Interviewer: What surface does the binder cover on this NlpC/P60 domain-containing protein from Moraxellaceae?

The target: MWDAIKYDADKYCCEHFLIDAYKHYTGIDISNKLLTSGFFSASNLRQFVPVIEPSQHTIVLFRDKGKAHVGLWIDGRVLHLEPQGVVWQPLDYIKRDFDRVVFYELSE

The starting nanobody: DVQLVESGGGLVQPGGSLRLSCAASGDLGSNSIMGWYRQAPGKQRELVATIVYRGQTSYADSVKGRFTISRDNAKNTVYLQMNSLRPEDTAVYYCNAEVSLTLWSEVDYWGQGTLVTVSS

Designer: It covers several strands and neighbouring loops. CDR2 lies against target P50, V51 and I52, while CDR3 reaches across target R63, R100 and nearby hydrophobic residues. Numbering is sequential along each chain, with no antibody scheme. All structures and binding effects here are computed predictions rather than laboratory measurements.

Interviewer: Is the design with Q to D at position 56 predicted to be the better binder?

Designer: No, predicted worse. This CDR2 glutamine rests on target V51 and I52 and hydrogen bonds to the I52 backbone. Aspartate gives no reliable pose, so I can only infer that a shorter, charged side chain suits the spot poorly.

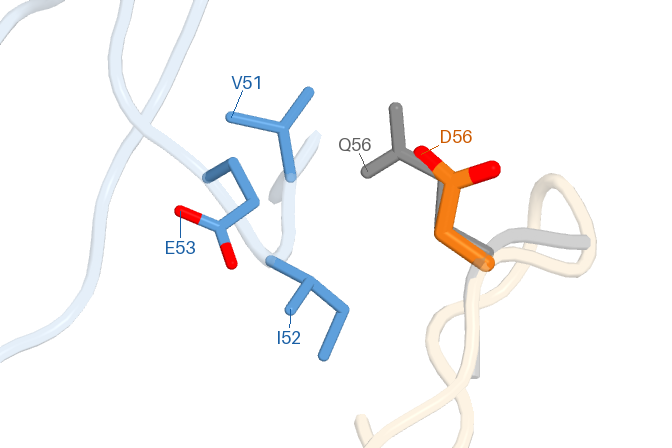
Q to D at position 56 near target V51, I52 and E53, with the old side chain gray, the new one orange and target residues blue. Dashes in these pictures mark polar contacts in a single prediction; a bond that most other predictions lack is treated as absent in the text.

Interviewer: Would T to S at position 102 make binding weaker or stronger?

Designer: Stronger, by prediction, and it becomes the baseline, the design that further mutations build on. This CDR3 residue keeps its backbone hydrogen bond to target R63 but stops touching target F40. Threonine's methyl seems dispensable, though the contacts don't explain the gain.

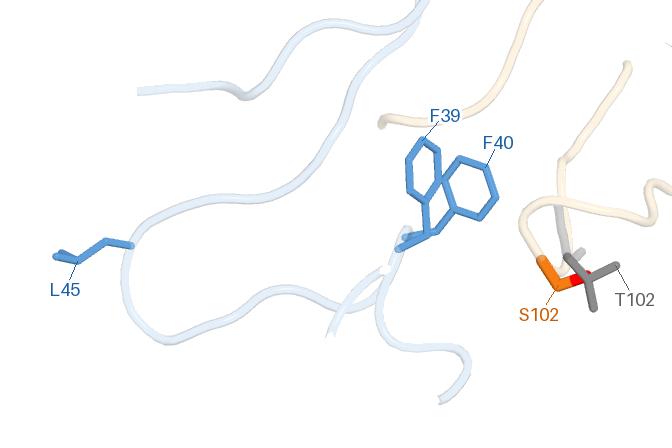
T to S at position 102, near target F39, F40 and L45.

Interviewer: Would E to Y at position 98 be a gain or a loss?

Designer: A large predicted gain, and it is carried forward. Glutamate forms salt bridges with target R63 and R100. Tyrosine hydrogen bonds to R63, still lies against R100 and adds contact with target V102. Covering that partly nonpolar patch apparently outweighs pairing charges.

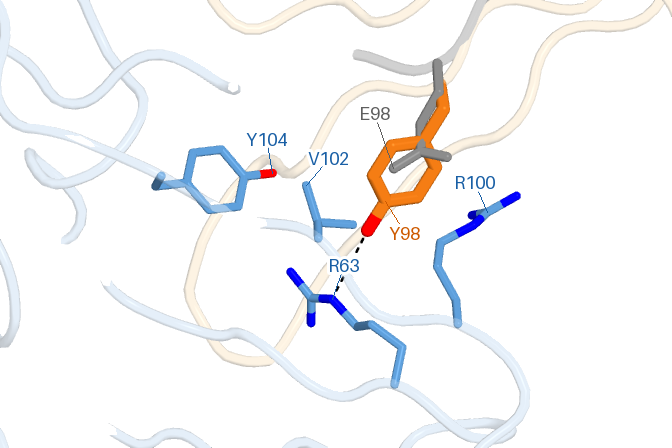
E to Y at position 98, among target R63, R100, V102 and Y104.

Interviewer: Take S to N at position 30, Y to F at 98, L to M at 101 and L to S at 103. Does that design hold on more tightly?

Designer: Seemingly not; its predicted grip loosens greatly, and no trustworthy pose emerges. Phenylalanine lacks the hydroxyl that bonds to target R63, and serine is small for leucine's place against target E15, L34 and V70. Either could contribute.

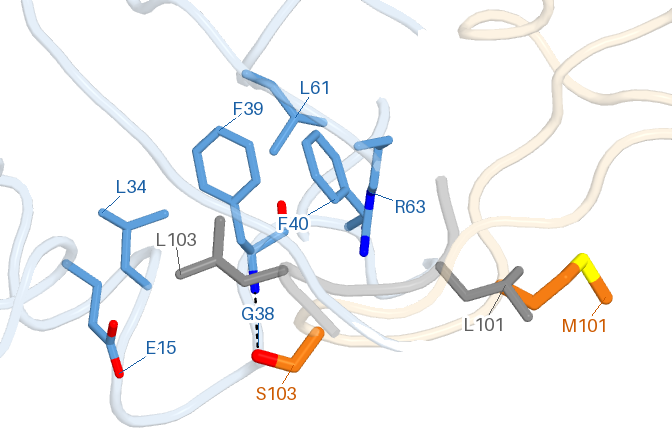
L to S at position 103 and L to M at 101, near target E15, L34, F40 and R63.

Interviewer: How does S to D at position 100 look for binding?

Designer: Unremarkable, with predicted binding about unchanged, so the baseline stays. Aspartate keeps serine's contact with target F40 and hydrogen bond to target Y104, and turns the hydrogen bond with target R63 into a salt bridge. Binder E106 loses its bridge to target R100, perhaps cancelling the benefit.

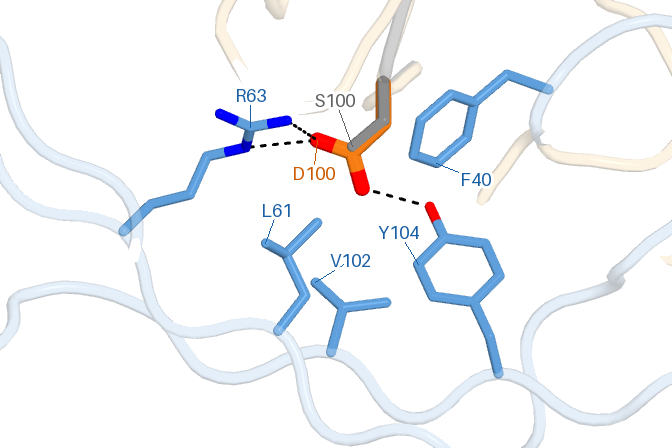
S to D at position 100, beside target F40, R63 and Y104.

Interviewer: Is S to D at position 105 predicted to make a better binder?

Designer: No, predicted comparable, and serine stays. Both residues only graze target R63, so the added charge probably finds little to work with.

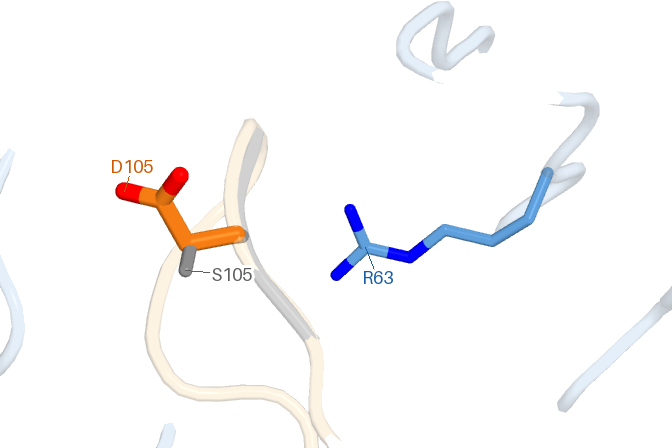
S to D at position 105, near target R63.

Interviewer: Would binding be weaker or stronger with N to Q at position 31, S to D at 100, W to D at 104 and E to Y at 106?

Designer: Stronger, the prediction says, and all four join the baseline. In CDR1, Q31 still touches target F40 and adds a hydrogen bond to the target's F48 backbone. Binder D100 pairs with target R63 and nestles against F40, L61 and Y104. Binder D104 gives up tryptophan's contact with target E15, while Y106 loses glutamate's salt bridges and lies along target R63 and K65.

Elsewhere, binder L103 gains a backbone-to-backbone hydrogen bond with target A68, and binder S30 loses its bond to target Q47. No single mutation can take the credit, and aspartate at 100 alone makes little difference.

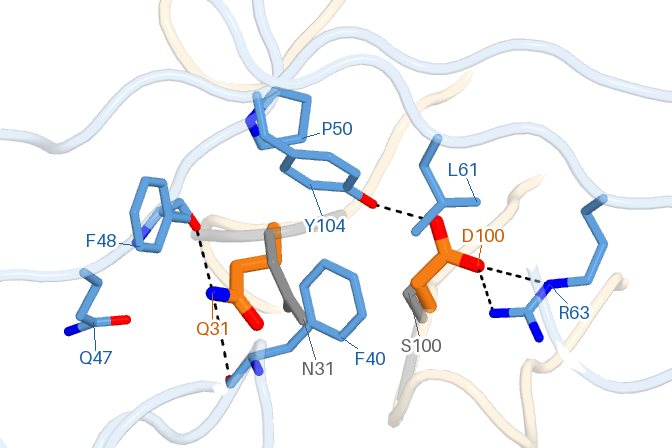
S to D at position 100 and N to Q at 31, with target F40, F48, L61, R63 and Y104.

Interviewer: Gain or loss for I to L at position 33, L to M at 101, L to I at 103 and Y to R at 106?

Designer: A large predicted loss. Binder R106 pairs with target D99 but brings positive charge close to target R63 and R100, a plausible penalty. Binder I103 loses leucine's contact with target L34 and the backbone bond to A68. Position 33 keeps its partners, and 101 remains peripheral.

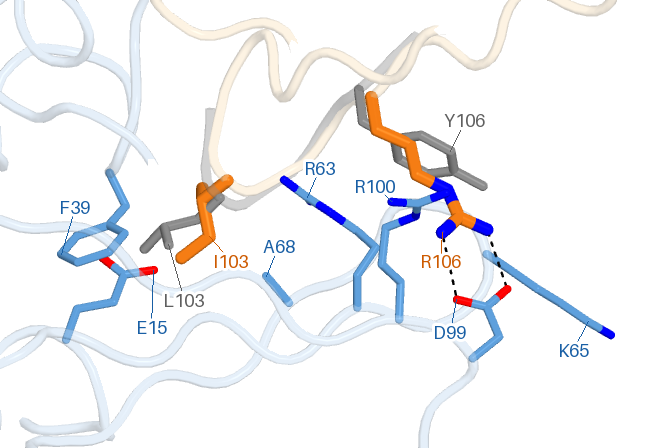
L to I at position 103 and Y to R at 106, near target E15, R63, A68, D99 and R100.

Interviewer: Does V to T at position 52 tighten the hold?

Designer: Seemingly not; the modelled grip loosens. Threonine touches target P50, V51 and I52 just as valine does, but its hydroxyl probably suits that nonpolar patch less well. Some contacts elsewhere also go, including binder S105's backbone bond to target R63.

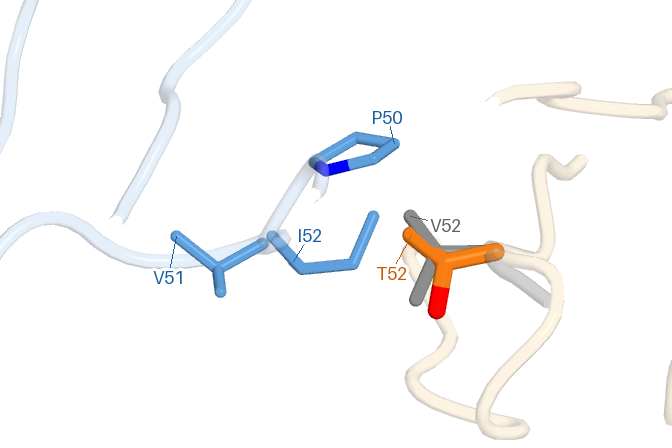
V to T at position 52, against target P50, V51 and I52.

Interviewer: How do T to S at position 50, R to V at 54, N to Q at 96 and L to E at 103 look together?

Designer: Poor; predicted binding deteriorates. Binder E103 keeps the backbone bonds, but puts a negative charge beside target E15, where leucine offers nonpolar contact. Repulsion is a reasonable suspect. Binder S50 also slips away from target I52, although V54 gains contact with target V49 and position 96 stays marginal.

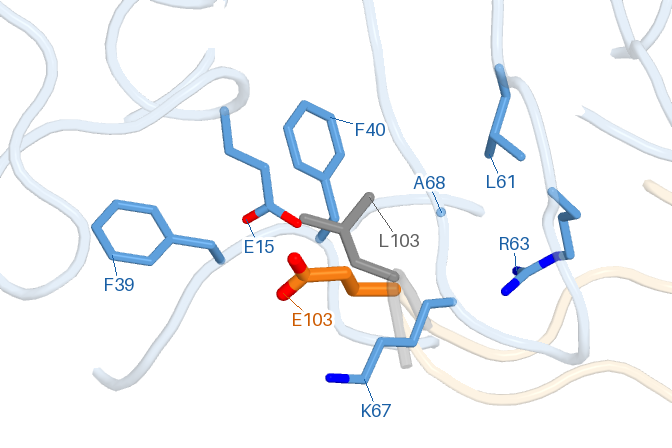
L to E at position 103, near target E15, R63 and A68.

Interviewer: Is a design with T to I at position 50, V to L at 52, L to F at 103 and Y to N at 106 predicted to be better?

Designer: No, predicted far worse. The larger residues at 50 and 52 keep their partners, yet binder Q56 loses its bond to the target's I52 backbone, possibly through crowding. Binder F103 reaches target F40, L45 and L61 but forfeits the A68 backbone bond, and N106 loses target K65. More hydrophobic contact need not mean a better fit.

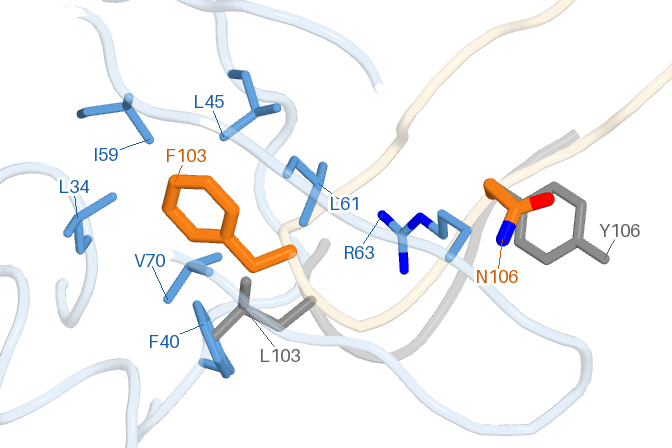
L to F at position 103 and Y to N at 106, with target L34, F40, L45, L61 and R63.

Interviewer: Would V to G at position 52 bind weaker than the baseline, or stronger?

Designer: Much weaker, by prediction. Valine covers target P50, V51 and I52, whereas glycine hardly reaches I52. Removing the side chain probably leaves a gap and makes CDR2 more flexible.

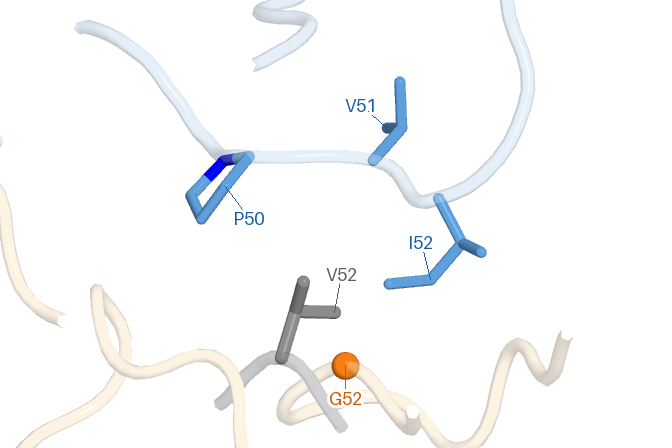
V to G at position 52, beside target P50, V51 and I52.

Interviewer: Would Y to F at position 98, alone, be a gain or a loss?

Designer: A large computed loss. The ring stays on target R100 but leaves V102, and binder L103 loses its contacts with target L34 and A68. Tyrosine shows no hydrogen bond to the target in this baseline, so its hydroxyl may matter by positioning the ring and loop.

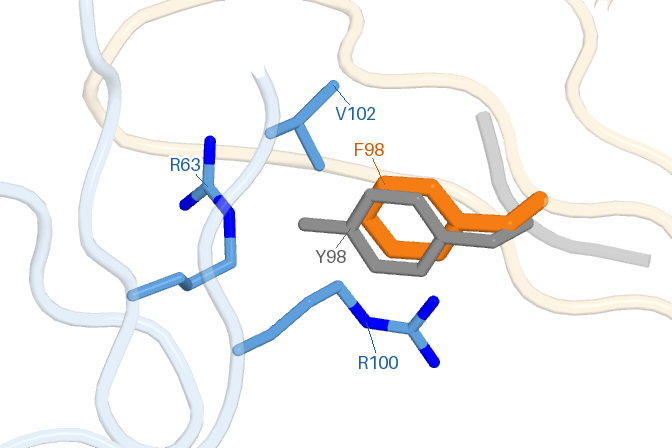
Y to F at position 98, near target R63, R100 and V102.

Interviewer: Does T to L at position 57 give a tighter hold?

Designer: Seemingly not; the predicted grip stays similar, and threonine remains. Either residue merely brushes target I52. A new hydrogen bond from binder N96 to target R100 may offset some lost CDR2 packing.

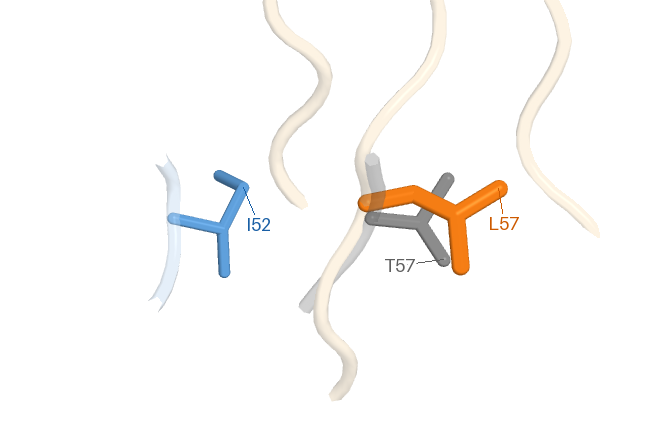
T to L at position 57, near target I52.

Interviewer: How does binding look with Q to F at position 31, V to I at 52, D to V at 100 and S to E at 105?

Designer: Very poor; it is predicted to deteriorate sharply. There is no dependable pose to read. Still, phenylalanine cannot make glutamine's side-chain hydrogen bond to target F48, nor can valine replace aspartate's polar links to target R63 and Y104.

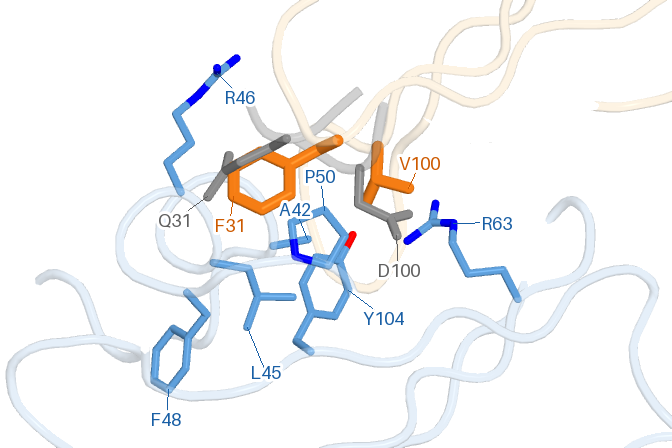
Q to F at position 31 and D to V at 100, near target F48, P50, R63 and Y104.

Interviewer: Is the binder predicted to improve with S to P at position 30, T to N at 50, D to Y at 100 and D to F at 108?

Designer: No, predicted far worse, with its placement uncertain. In the baseline, binder D100 and D108 form salt bridges with target R63 and R100 respectively. Removing both acids may be costly, though the other mutations could share the blame.

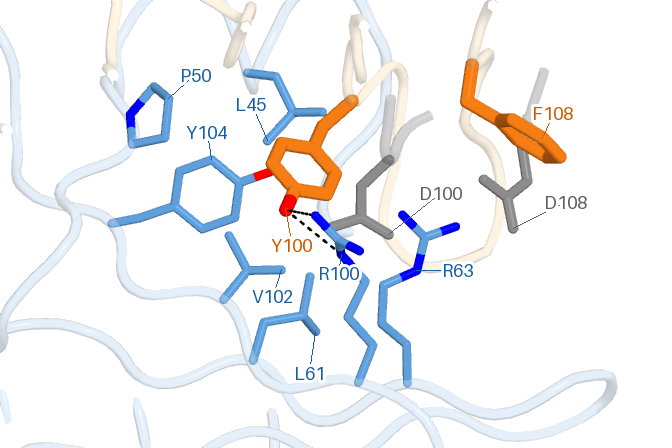
D to Y at position 100 and D to F at 108, near target R63, R100 and Y104.

Interviewer: Weaker or stronger with Q to F at position 56, T to I at 57, N to Y at 96 and L to I at 103?

Designer: Far weaker is the prediction, and the complex cannot be placed reliably. Positions 57 and 96 scarcely meet the target in the baseline, so suspicion falls more on losing binder Q56 and L103, which both pack and hydrogen bond.

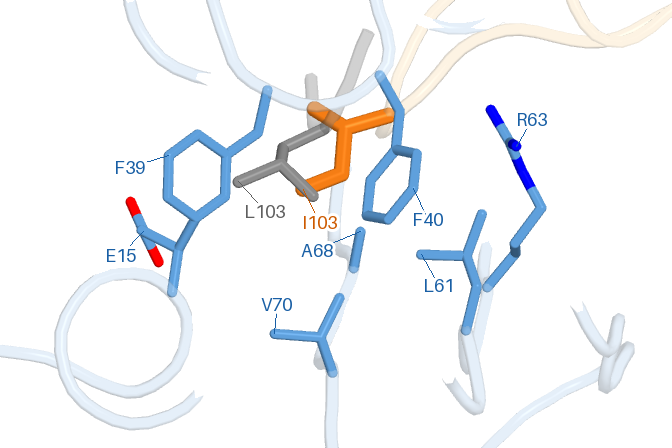
L to I at position 103, among target E15, F39, R63 and A68.

Interviewer: Would Q to F at position 56 by itself be a gain or a loss?

Designer: A predicted loss, though smaller than in that combination. Phenylalanine only skims target I52, giving up glutamine's packing and its bond to the target backbone. Along with the aspartate result, this suggests the site needs both reach and a suitable polar tip.

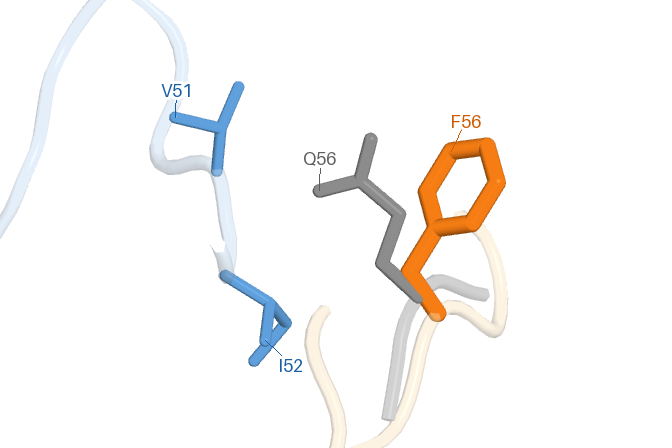
Q to F at position 56, beside target V51 and I52.

Interviewer: Which design comes out best overall?

Designer: The one carrying N to Q at position 31, E to Y at 98, S to D at 100, T to S at 102, W to D at 104 and E to Y at 106. It is predicted to bind far better than the start, with a confidently modelled interface.

Its sequence: DVQLVESGGGLVQPGGSLRLSCAASGDLGSQSIMGWYRQAPGKQRELVATIVYRGQTSYADSVKGRFTISRDNAKNTVYLQMNSLRPEDTAVYYCNAYVDLSLDSYVDYWGQGTLVTVSS

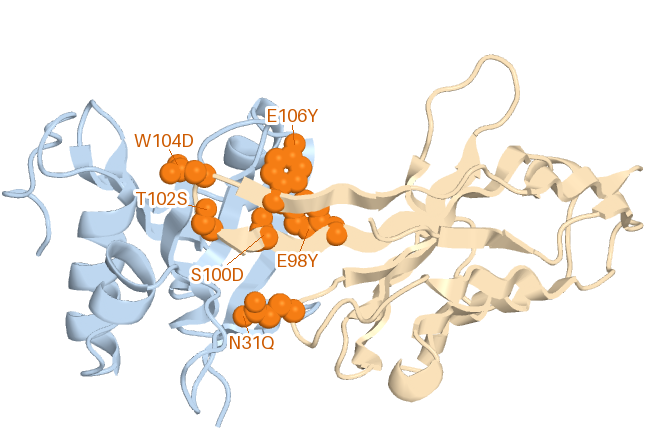
The whole final complex, with the target pale blue, the binder pale orange and side chains that differ from the start as orange spheres.

Interviewer: So what does this target want from a binder?

Designer: On the target's P50 to I52 stretch, the predictions favor a compact, nonpolar valine at binder position 52 and a glutamine at 56 that reaches the target backbone. In CDR3 they favor tyrosine at 98, hydroxyl included, against target R100 and V102, and serine over threonine at 102.

With less certainty, since the evidence comes from combined mutations, they favor leucine at 103, glutamine at 31, tyrosine at 106, and aspartates at 100 and 108 facing the target's arginines. They argue against positive charge near target R63 and R100, negative charge near target E15, a polar or missing side chain at binder 52, and added bulk that costs hydrogen bonds to the target's backbone.